# Reshaping a minibinder against a Comamonas ABM domain protein

The target was an ABM domain-containing protein from Comamonas, possibly a single domain of it: MVCSAHPRRPGLTEPLNLIVTLQPRAGCLPDVVSTLTTLAQASRQEAGCLRYDVAVGKELVYLFEAWTDRQALAAHEKEAHFVLGVAALNRLCESQRVEFVEWQGPG

The site was largely helical, with a hydrophobic stretch (Ala80, Val83, Leu84, Ala87) and charged residues nearby (Asp31, Arg91).

The starting binder had 80 residues: QLSLIEKIEKIFERLLEMILEEDPDFSEEISEEEFEEYIEKKDYFDKVIRQLRKIGFKPSIREVLVGLSAYYKPFTRKRR

Predicted structure:
Amino acid sequence: MVCSAHPRRPGLTEPLNLIVTLQPRAGCLPDVVSTLTTLAQASRQEAGCLRYDVAVGKELVYLFEAWTDRQALAAHEKEAHFVLGVAALNRLCESQRVEFVEWQGPG
Amino acid sequence: QLSLIEKIEKIFERLLEMILEEDPDFSEEISEEEFEEYIEKKDYFDKVIRQLRKIGFKPSIREVLVGLSAYYKPFTRKRR
Repeated sequence: MVCSAHPRRPGLTEPLNLIVTLQPRAGCLPDVVSTLTTLAQASRQEAGCLRYDVAVGKELVYLFEAWTDRQALAAHEKEAHFVLGVAALNRLCESQRVEFVEWQGPG
Repeated sequence: QLSLIEKIEKIFERLLEMILEEDPDFSEEISEEEFEEYIEKKDYFDKVIRQLRKIGFKPSIREVLVGLSAYYKPFTRKRR
């Protein structure tokens, strides 16, 4: 049974939340952070952007995004800063992974 | 057919080849600001803009400069 077509709250759409995990190539971690910081500045100006935060771990870089809806994310992916940023990140990273998530409330 | 991102990558790689052919001593580490000034002083910028527009991609001048600087960062440290 496939459940991907059914929102959890019919008639009310939660924001889209996603975590991007980036593995920089050797020596490129500062370049990845710099590129993402610039991309974040532009992305936060988009009307549908609720969150766009960069975090640096020991070996990986993480990007935490939230968008008002699927249309907002689709618009983001058409922006010049997204397209150019991805081109740069493809050169700077060995891998990238995108996960859609549901933030859990205070536990 | 190549995706939009792949077409942009090819345009940027072609620019890198032109820089190395014209300035084979381009081996010094430079800042993003110095790279942006270098690109603006050369006709390379106009060539890149024209190629991007041919594929239907119309970024602002600032967006292209930022993208080129980010794309070229490994080159400026690893030139050879």

It engaged the site through helix 1, helix 4 and the loop carrying Phe57. All structures and effects on binding here were computational predictions, not experimental measurements. Each variant was made from the best binder so far, called the template.

## Variant 1

Leucine 4 to glutamine with lysine 73 to serine scored far below the starting template. In helix 1, Leu4 had rested against target Val83, while Lys73 in helix 4 met target Asp31. The variant could not be placed reliably, perhaps because one contact became polar and the other lost reach.

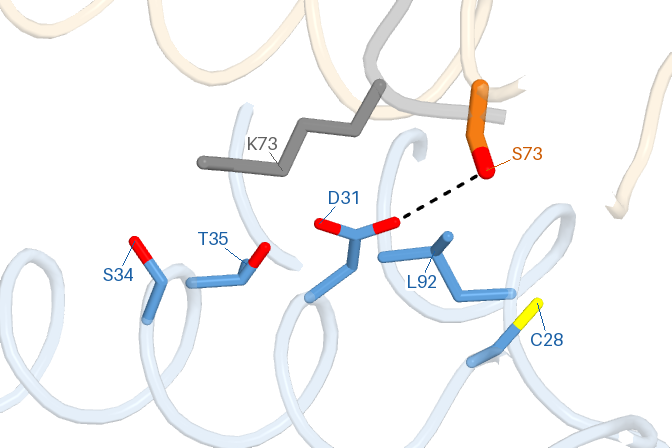
Lysine 73 to serine near target Asp31 and Thr35, with the old side chain gray, the new one orange and target residues blue. The close-ups each come from a single predicted structure, whose polar contacts are dashed; some don't hold up in repeat predictions, and the text doesn't count them.

## Variant 2

Glutamate 32 to tryptophan, phenylalanine 57 to proline and glutamate 63 to tyrosine ranked far lower. The glutamates, in helices 2 and 4, had only grazed the target, whereas Phe57 covered its Ala80, Val83 and Leu84. Losing that aromatic cover was a plausible cause, though no dependable complex emerged.

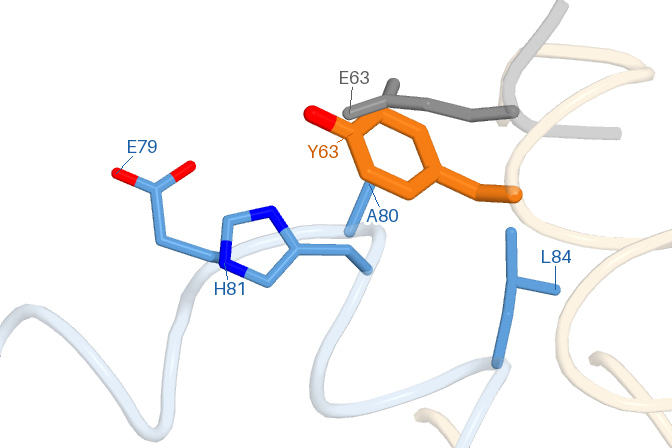
Glutamate 63 to tyrosine, laid onto the template's pose, near target Glu79, Ala80 and His81.

## Variant 3

The calculation strongly disfavored leucine 16 to threonine, alanine 70 to phenylalanine and tyrosine 71 to glycine. Binder Leu16 and Ala70 had made marginal contacts, but Tyr71 in helix 4 lay against target Ala87 and Arg91, with a backbone hydrogen bond to the latter. Glycine removed the ring and may have loosened the helix; the new arrangement was uncertain.

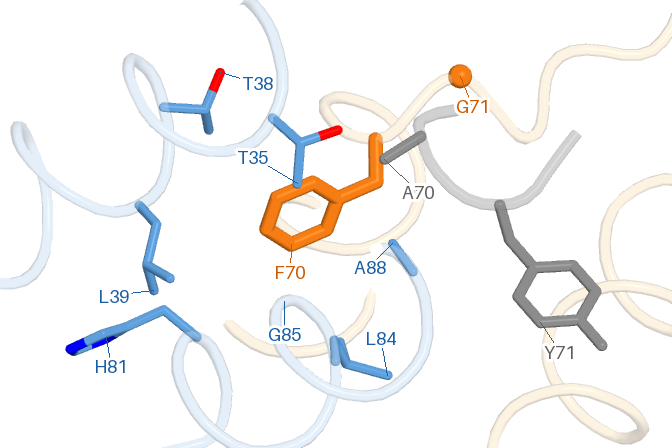
Alanine 70 to phenylalanine and tyrosine 71 to glycine, near target Thr35, Leu84 and Ala88.

## Variant 4

Predicted affinity decreased with glutamate 13 to leucine, glycine 67 to alanine and phenylalanine 75 to threonine. In helix 4, Gly67 had skimmed target Leu84 and Phe75 had no stable partner. No reliable placement was found, but leucine could not have kept the salt bridge from binder Glu13 to target Arg91.

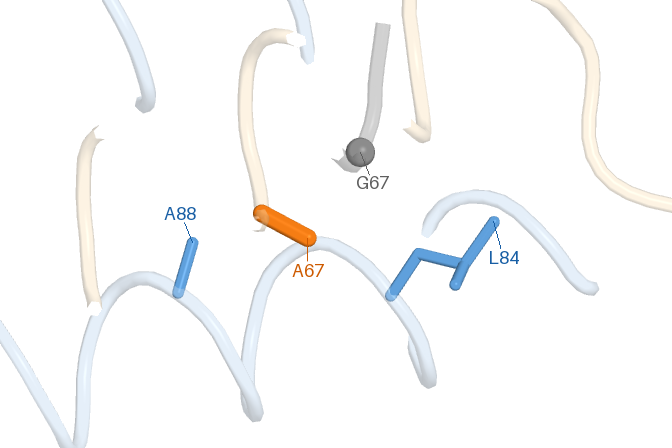
Glycine 67 to alanine, laid onto the template's pose, near target Leu84 and Ala88.

## Variant 5

Glutamate 63 to serine with alanine 70 to methionine was predicted to bind much worse. Both helix 4 positions had made only light contact, Glu63 near target His81 and Ala70 near target Thr35. Those contacts did not explain the loss, and the variant's binding mode was unresolved.

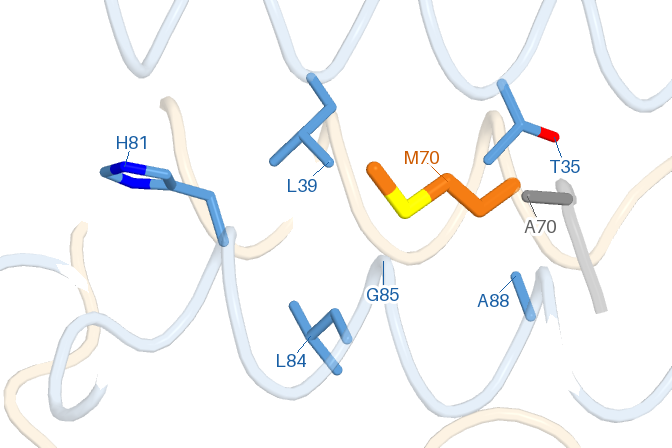
Alanine 70 to methionine, near target Thr35, Leu39 and Leu84.

## Variant 6

Isoleucine 5 to tyrosine, phenylalanine 57 to glycine and lysine 78 to arginine scored far below the template. Binder Ile5 had sat against target Val83, Val86 and Ala87, while binder Lys78 had no lasting contact. The model was uncertain, but a second large drop without Phe57 suggested that its ring mattered.

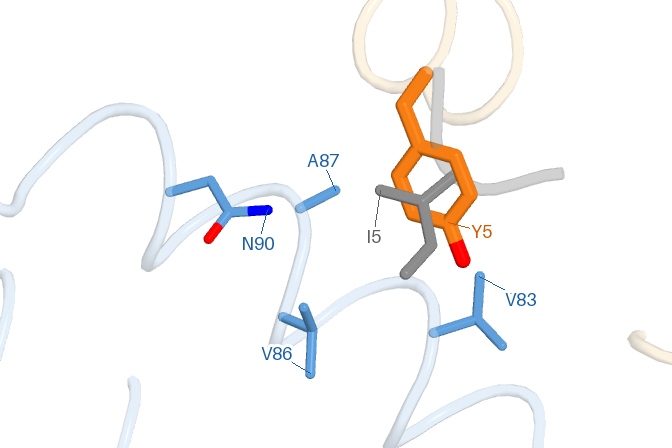
Isoleucine 5 to tyrosine, near target Val83, Val86 and Ala87.

## Variant 7

Glutamate 9 to arginine, glutamate 32 to isoleucine and arginine 77 to histidine ranked much lower. Binder Glu9 had hydrogen-bonded to target Asn90, and binder Arg77 had formed a salt bridge with target Asp31. Weakening that pair while adding positive charge near target Arg91 may have hurt, though there was no trustworthy structure to check.

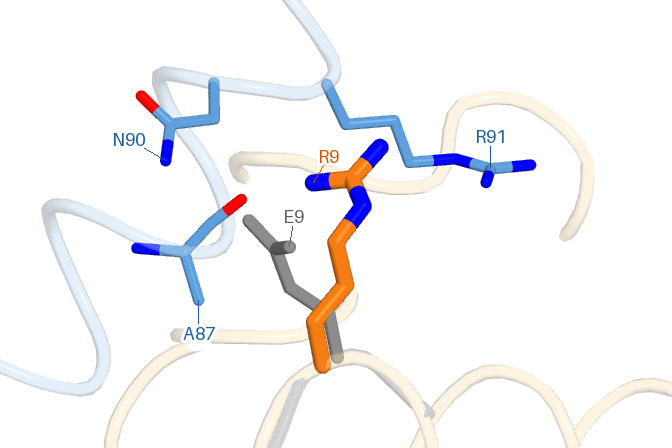
Glutamate 9 to arginine, laid onto the template's pose, near target Ala87, Asn90 and Arg91.

## Variant 8

Isoleucine 5 to proline, isoleucine 8 to valine and valine 66 to threonine ranked higher and became the template. In helix 1, Pro5 kept contact with target Val83 and Val86, Val8 still reached Val83, and Glu9 now also leaned against target Asn90. Binder position 66 lost its faint contact with target Thr38. Smaller side chains may have let helix 1 settle better, but no mutation was tested alone.

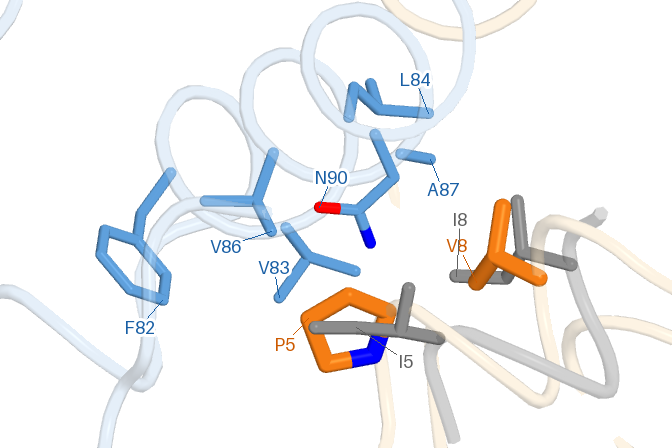
Isoleucine 5 to proline and isoleucine 8 to valine, near target Val83, Val86 and Asn90.

## Variant 9

With leucine 4 to tryptophan, proline 5 to valine and glutamate 9 to valine, predicted affinity decreased sharply. Binder Leu4 and Pro5 had both met target Val83. Tryptophan may have crowded that spot, and Val9 could not replace glutamate's hydrogen bond to target Asn90. The new contacts could not be established.

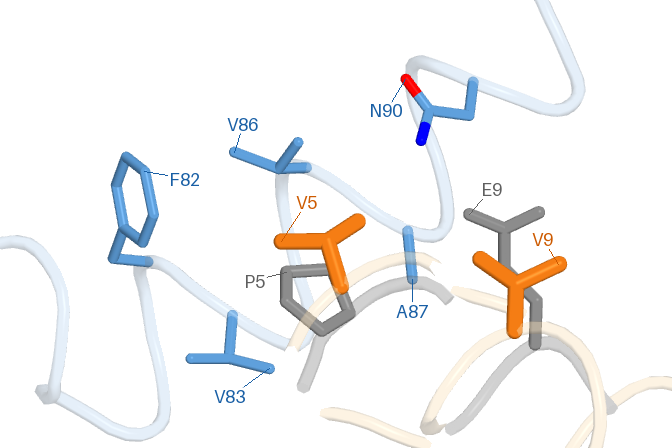
Proline 5 to valine and glutamate 9 to valine, near target Val83, Val86 and Asn90.

## Variant 10

Valine 64 to isoleucine with alanine 70 to methionine was favored by the calculation, and both were carried forward. Binder Ile64 only brushed target Leu84, as valine had. Met70, however, lay against target Thr35, Thr38 and Leu84, suggesting that its flexible chain filled space alanine had left open. Binder Val8 lost contact with target Val83. The same methionine had appeared in variant 5, so its context evidently mattered.

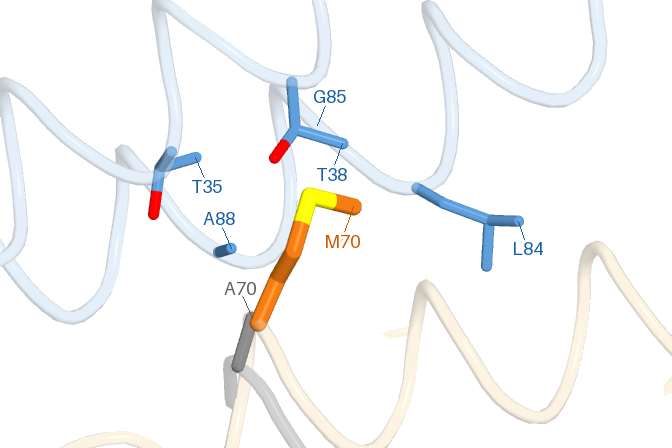
Alanine 70 to methionine, near target Thr35, Thr38 and Leu84.

## Variant 11

Glutamate 63 to serine, leucine 68 to isoleucine and lysine 78 to glutamate, all in helix 4, scored far below the template. Ser63 kept little of glutamate's contact with target Ala80, and position 68 remained without a steady partner. Binder Glu78 and Glu9 gained salt bridges to target Arg91, but Glu9 lost target Asn90 and binder Val8 lost target Ala87. The added charge pairs apparently did not compensate.

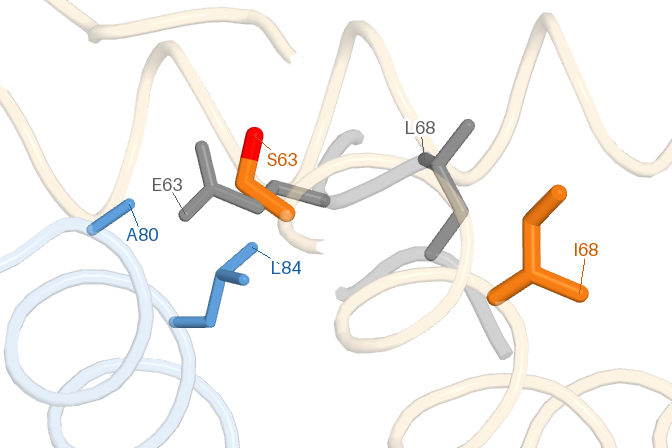
Glutamate 63 to serine and leucine 68 to isoleucine, near target Ala80 and Leu84.

## Variant 12

Glutamate 63 to serine and leucine 68 to isoleucine, on their own, also ranked far lower. The same contact changes recurred, apart from the Glu78 bridge, so the loss did not require that mutation. Beta-branched isoleucine may have sat poorly in helix 4, but its effect was not separated from serine's.

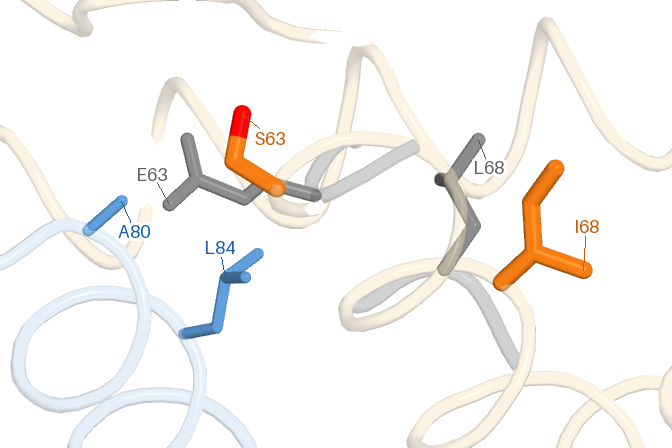
Glutamate 63 to serine and leucine 68 to isoleucine, beside target Ala80 and Leu84.

## Variant 13

Glutamate 13 to leucine, phenylalanine 57 to tyrosine and methionine 70 to glutamine were strongly disfavored by the calculation. They removed a salt bridge to target Arg91, added a hydroxyl to the ring covering target Val83, and put a polar amide where methionine had met target Leu84. With the complex poorly defined, any of these could have contributed.

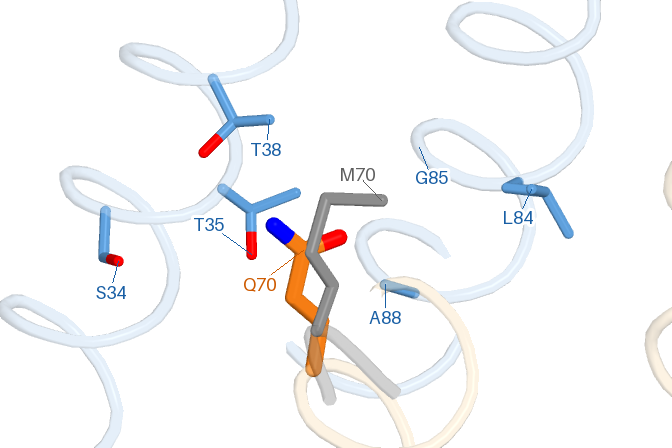
Methionine 70 to glutamine, near target Thr35, Thr38 and Leu84.

## Variant 14

Aspartate 25 to serine, glutamate 63 to serine and serine 69 to phenylalanine gave a variant predicted to bind better, which became the template. The binder shifted. Where Glu63 had rested against target Ala80, Ser63 hydrogen-bonded to target Glu79 and His81 and to the backbone of Ala80 and His81. A small, neutral hydroxyl plausibly suited the neighborhood of acidic Glu79.

Binder Pro59 and Ile64 gained contact with target Ala80 and Val8 traded target Ala87 for Val83, while binder Leu4 and Pro5 lost contacts. Ser25, in a loop, had no stable target partner, and Phe69 only grazed target Thr38. Since Ser63 had not made these bonds in earlier variants, they probably depended on the accompanying mutations.

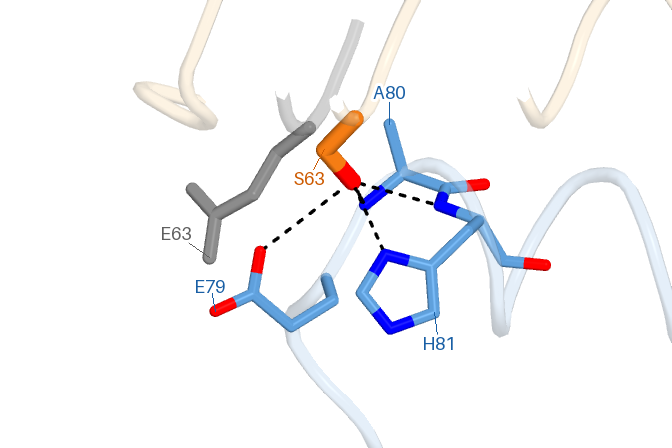
Glutamate 63 to serine, with the old binder laid onto the new pose, near target Glu79, Ala80 and His81.

## Variant 15

Valine 8 to phenylalanine, phenylalanine 12 to tyrosine and arginine 77 to alanine ranked far lower. Binder Val8 and Phe12 had met target Val83 and Leu84, respectively. Extra bulk and polarity there may have hurt, as may losing the salt bridge to target Asp31; the variant's position was uncertain.

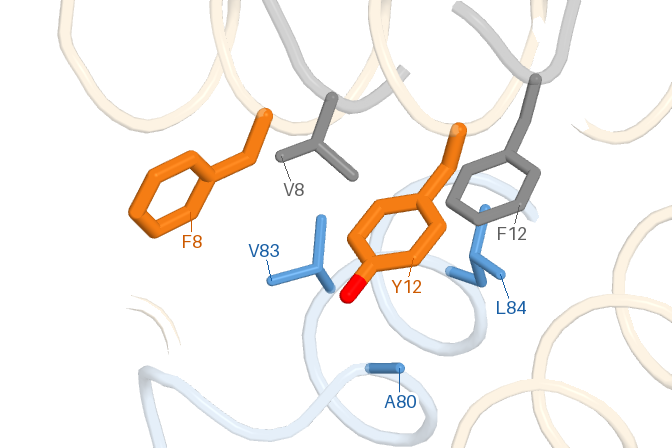
Phenylalanine 12 to tyrosine and valine 8 to phenylalanine, near target Ala80, Val83 and Leu84.

## Variant 16

Valine 8 to alanine, leucine 68 to tyrosine and arginine 77 to phenylalanine greatly decreased predicted affinity. Alanine offered target Val83 less surface, tyrosine may have been too large where Leu68 now met target Leu84, and phenylalanine could not pair with target Asp31. No convincing complex was available to distinguish these explanations.

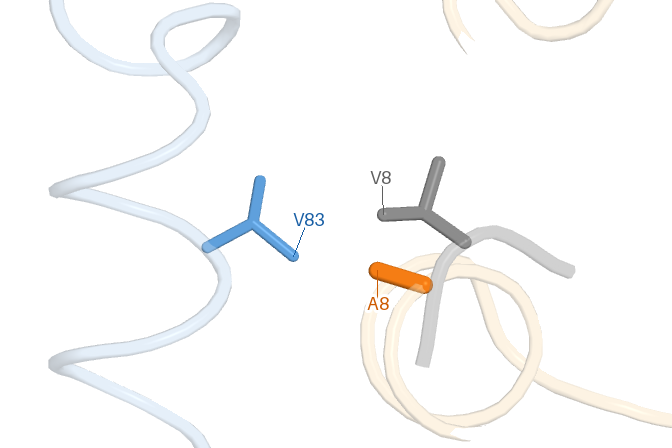
Valine 8 to alanine, near target Val83.

## The final design and what the target wants

Variant 14 was the overall best, predicted to bind far better than the start, with a confidently modelled interface: QLSLPEKVEKIFERLLEMILEEDPSFSEEISEEEFEEYIEKKDYFDKVIRQLRKIGFKPSIRSILTGLFMYYKPFTRKRR

It carried the new residues Pro5, Val8, Ser25, Ser63, Ile64, Thr66, Phe69 and Met70.

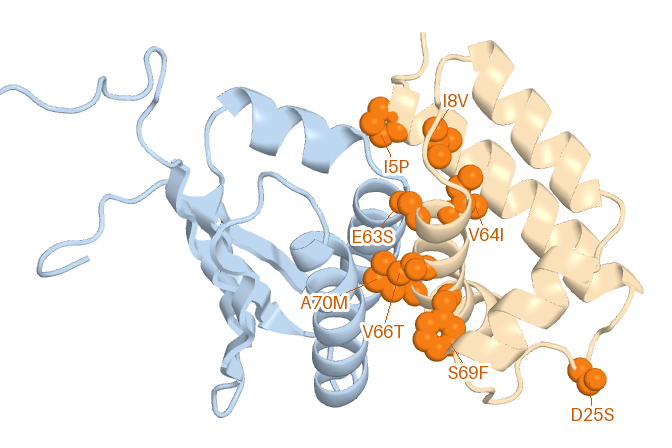
The final complex, with the target pale blue, the binder pale orange and side chains that differ from the start as orange spheres.

The predictions favored nonpolar cover over target Ala80, Val83 and Leu84, supplied by aliphatic binder residues at 8, 64 and 68 and phenylalanines at 12 and 57. They also favored a long, flexible Met70, which finally reached target Thr35, Thr38, Leu39, His81 and Gly85, and an aromatic Tyr71 across target Leu84, Ala87, Ala88 and Arg91.

Around that core, the preferred model had acidic binder residues at 9 and 13 for target Arg91, arginine at 77 for target Asp31, and a small hydroxyl at 63 for target Glu79 and His81, though that serine was favored in only one combination. Variants that removed the aromatic rings, broke the charge pairs or put bulky aromatics early in helix 1 all ranked lower. These look like the changes to avoid, although each was tested only alongside other mutations.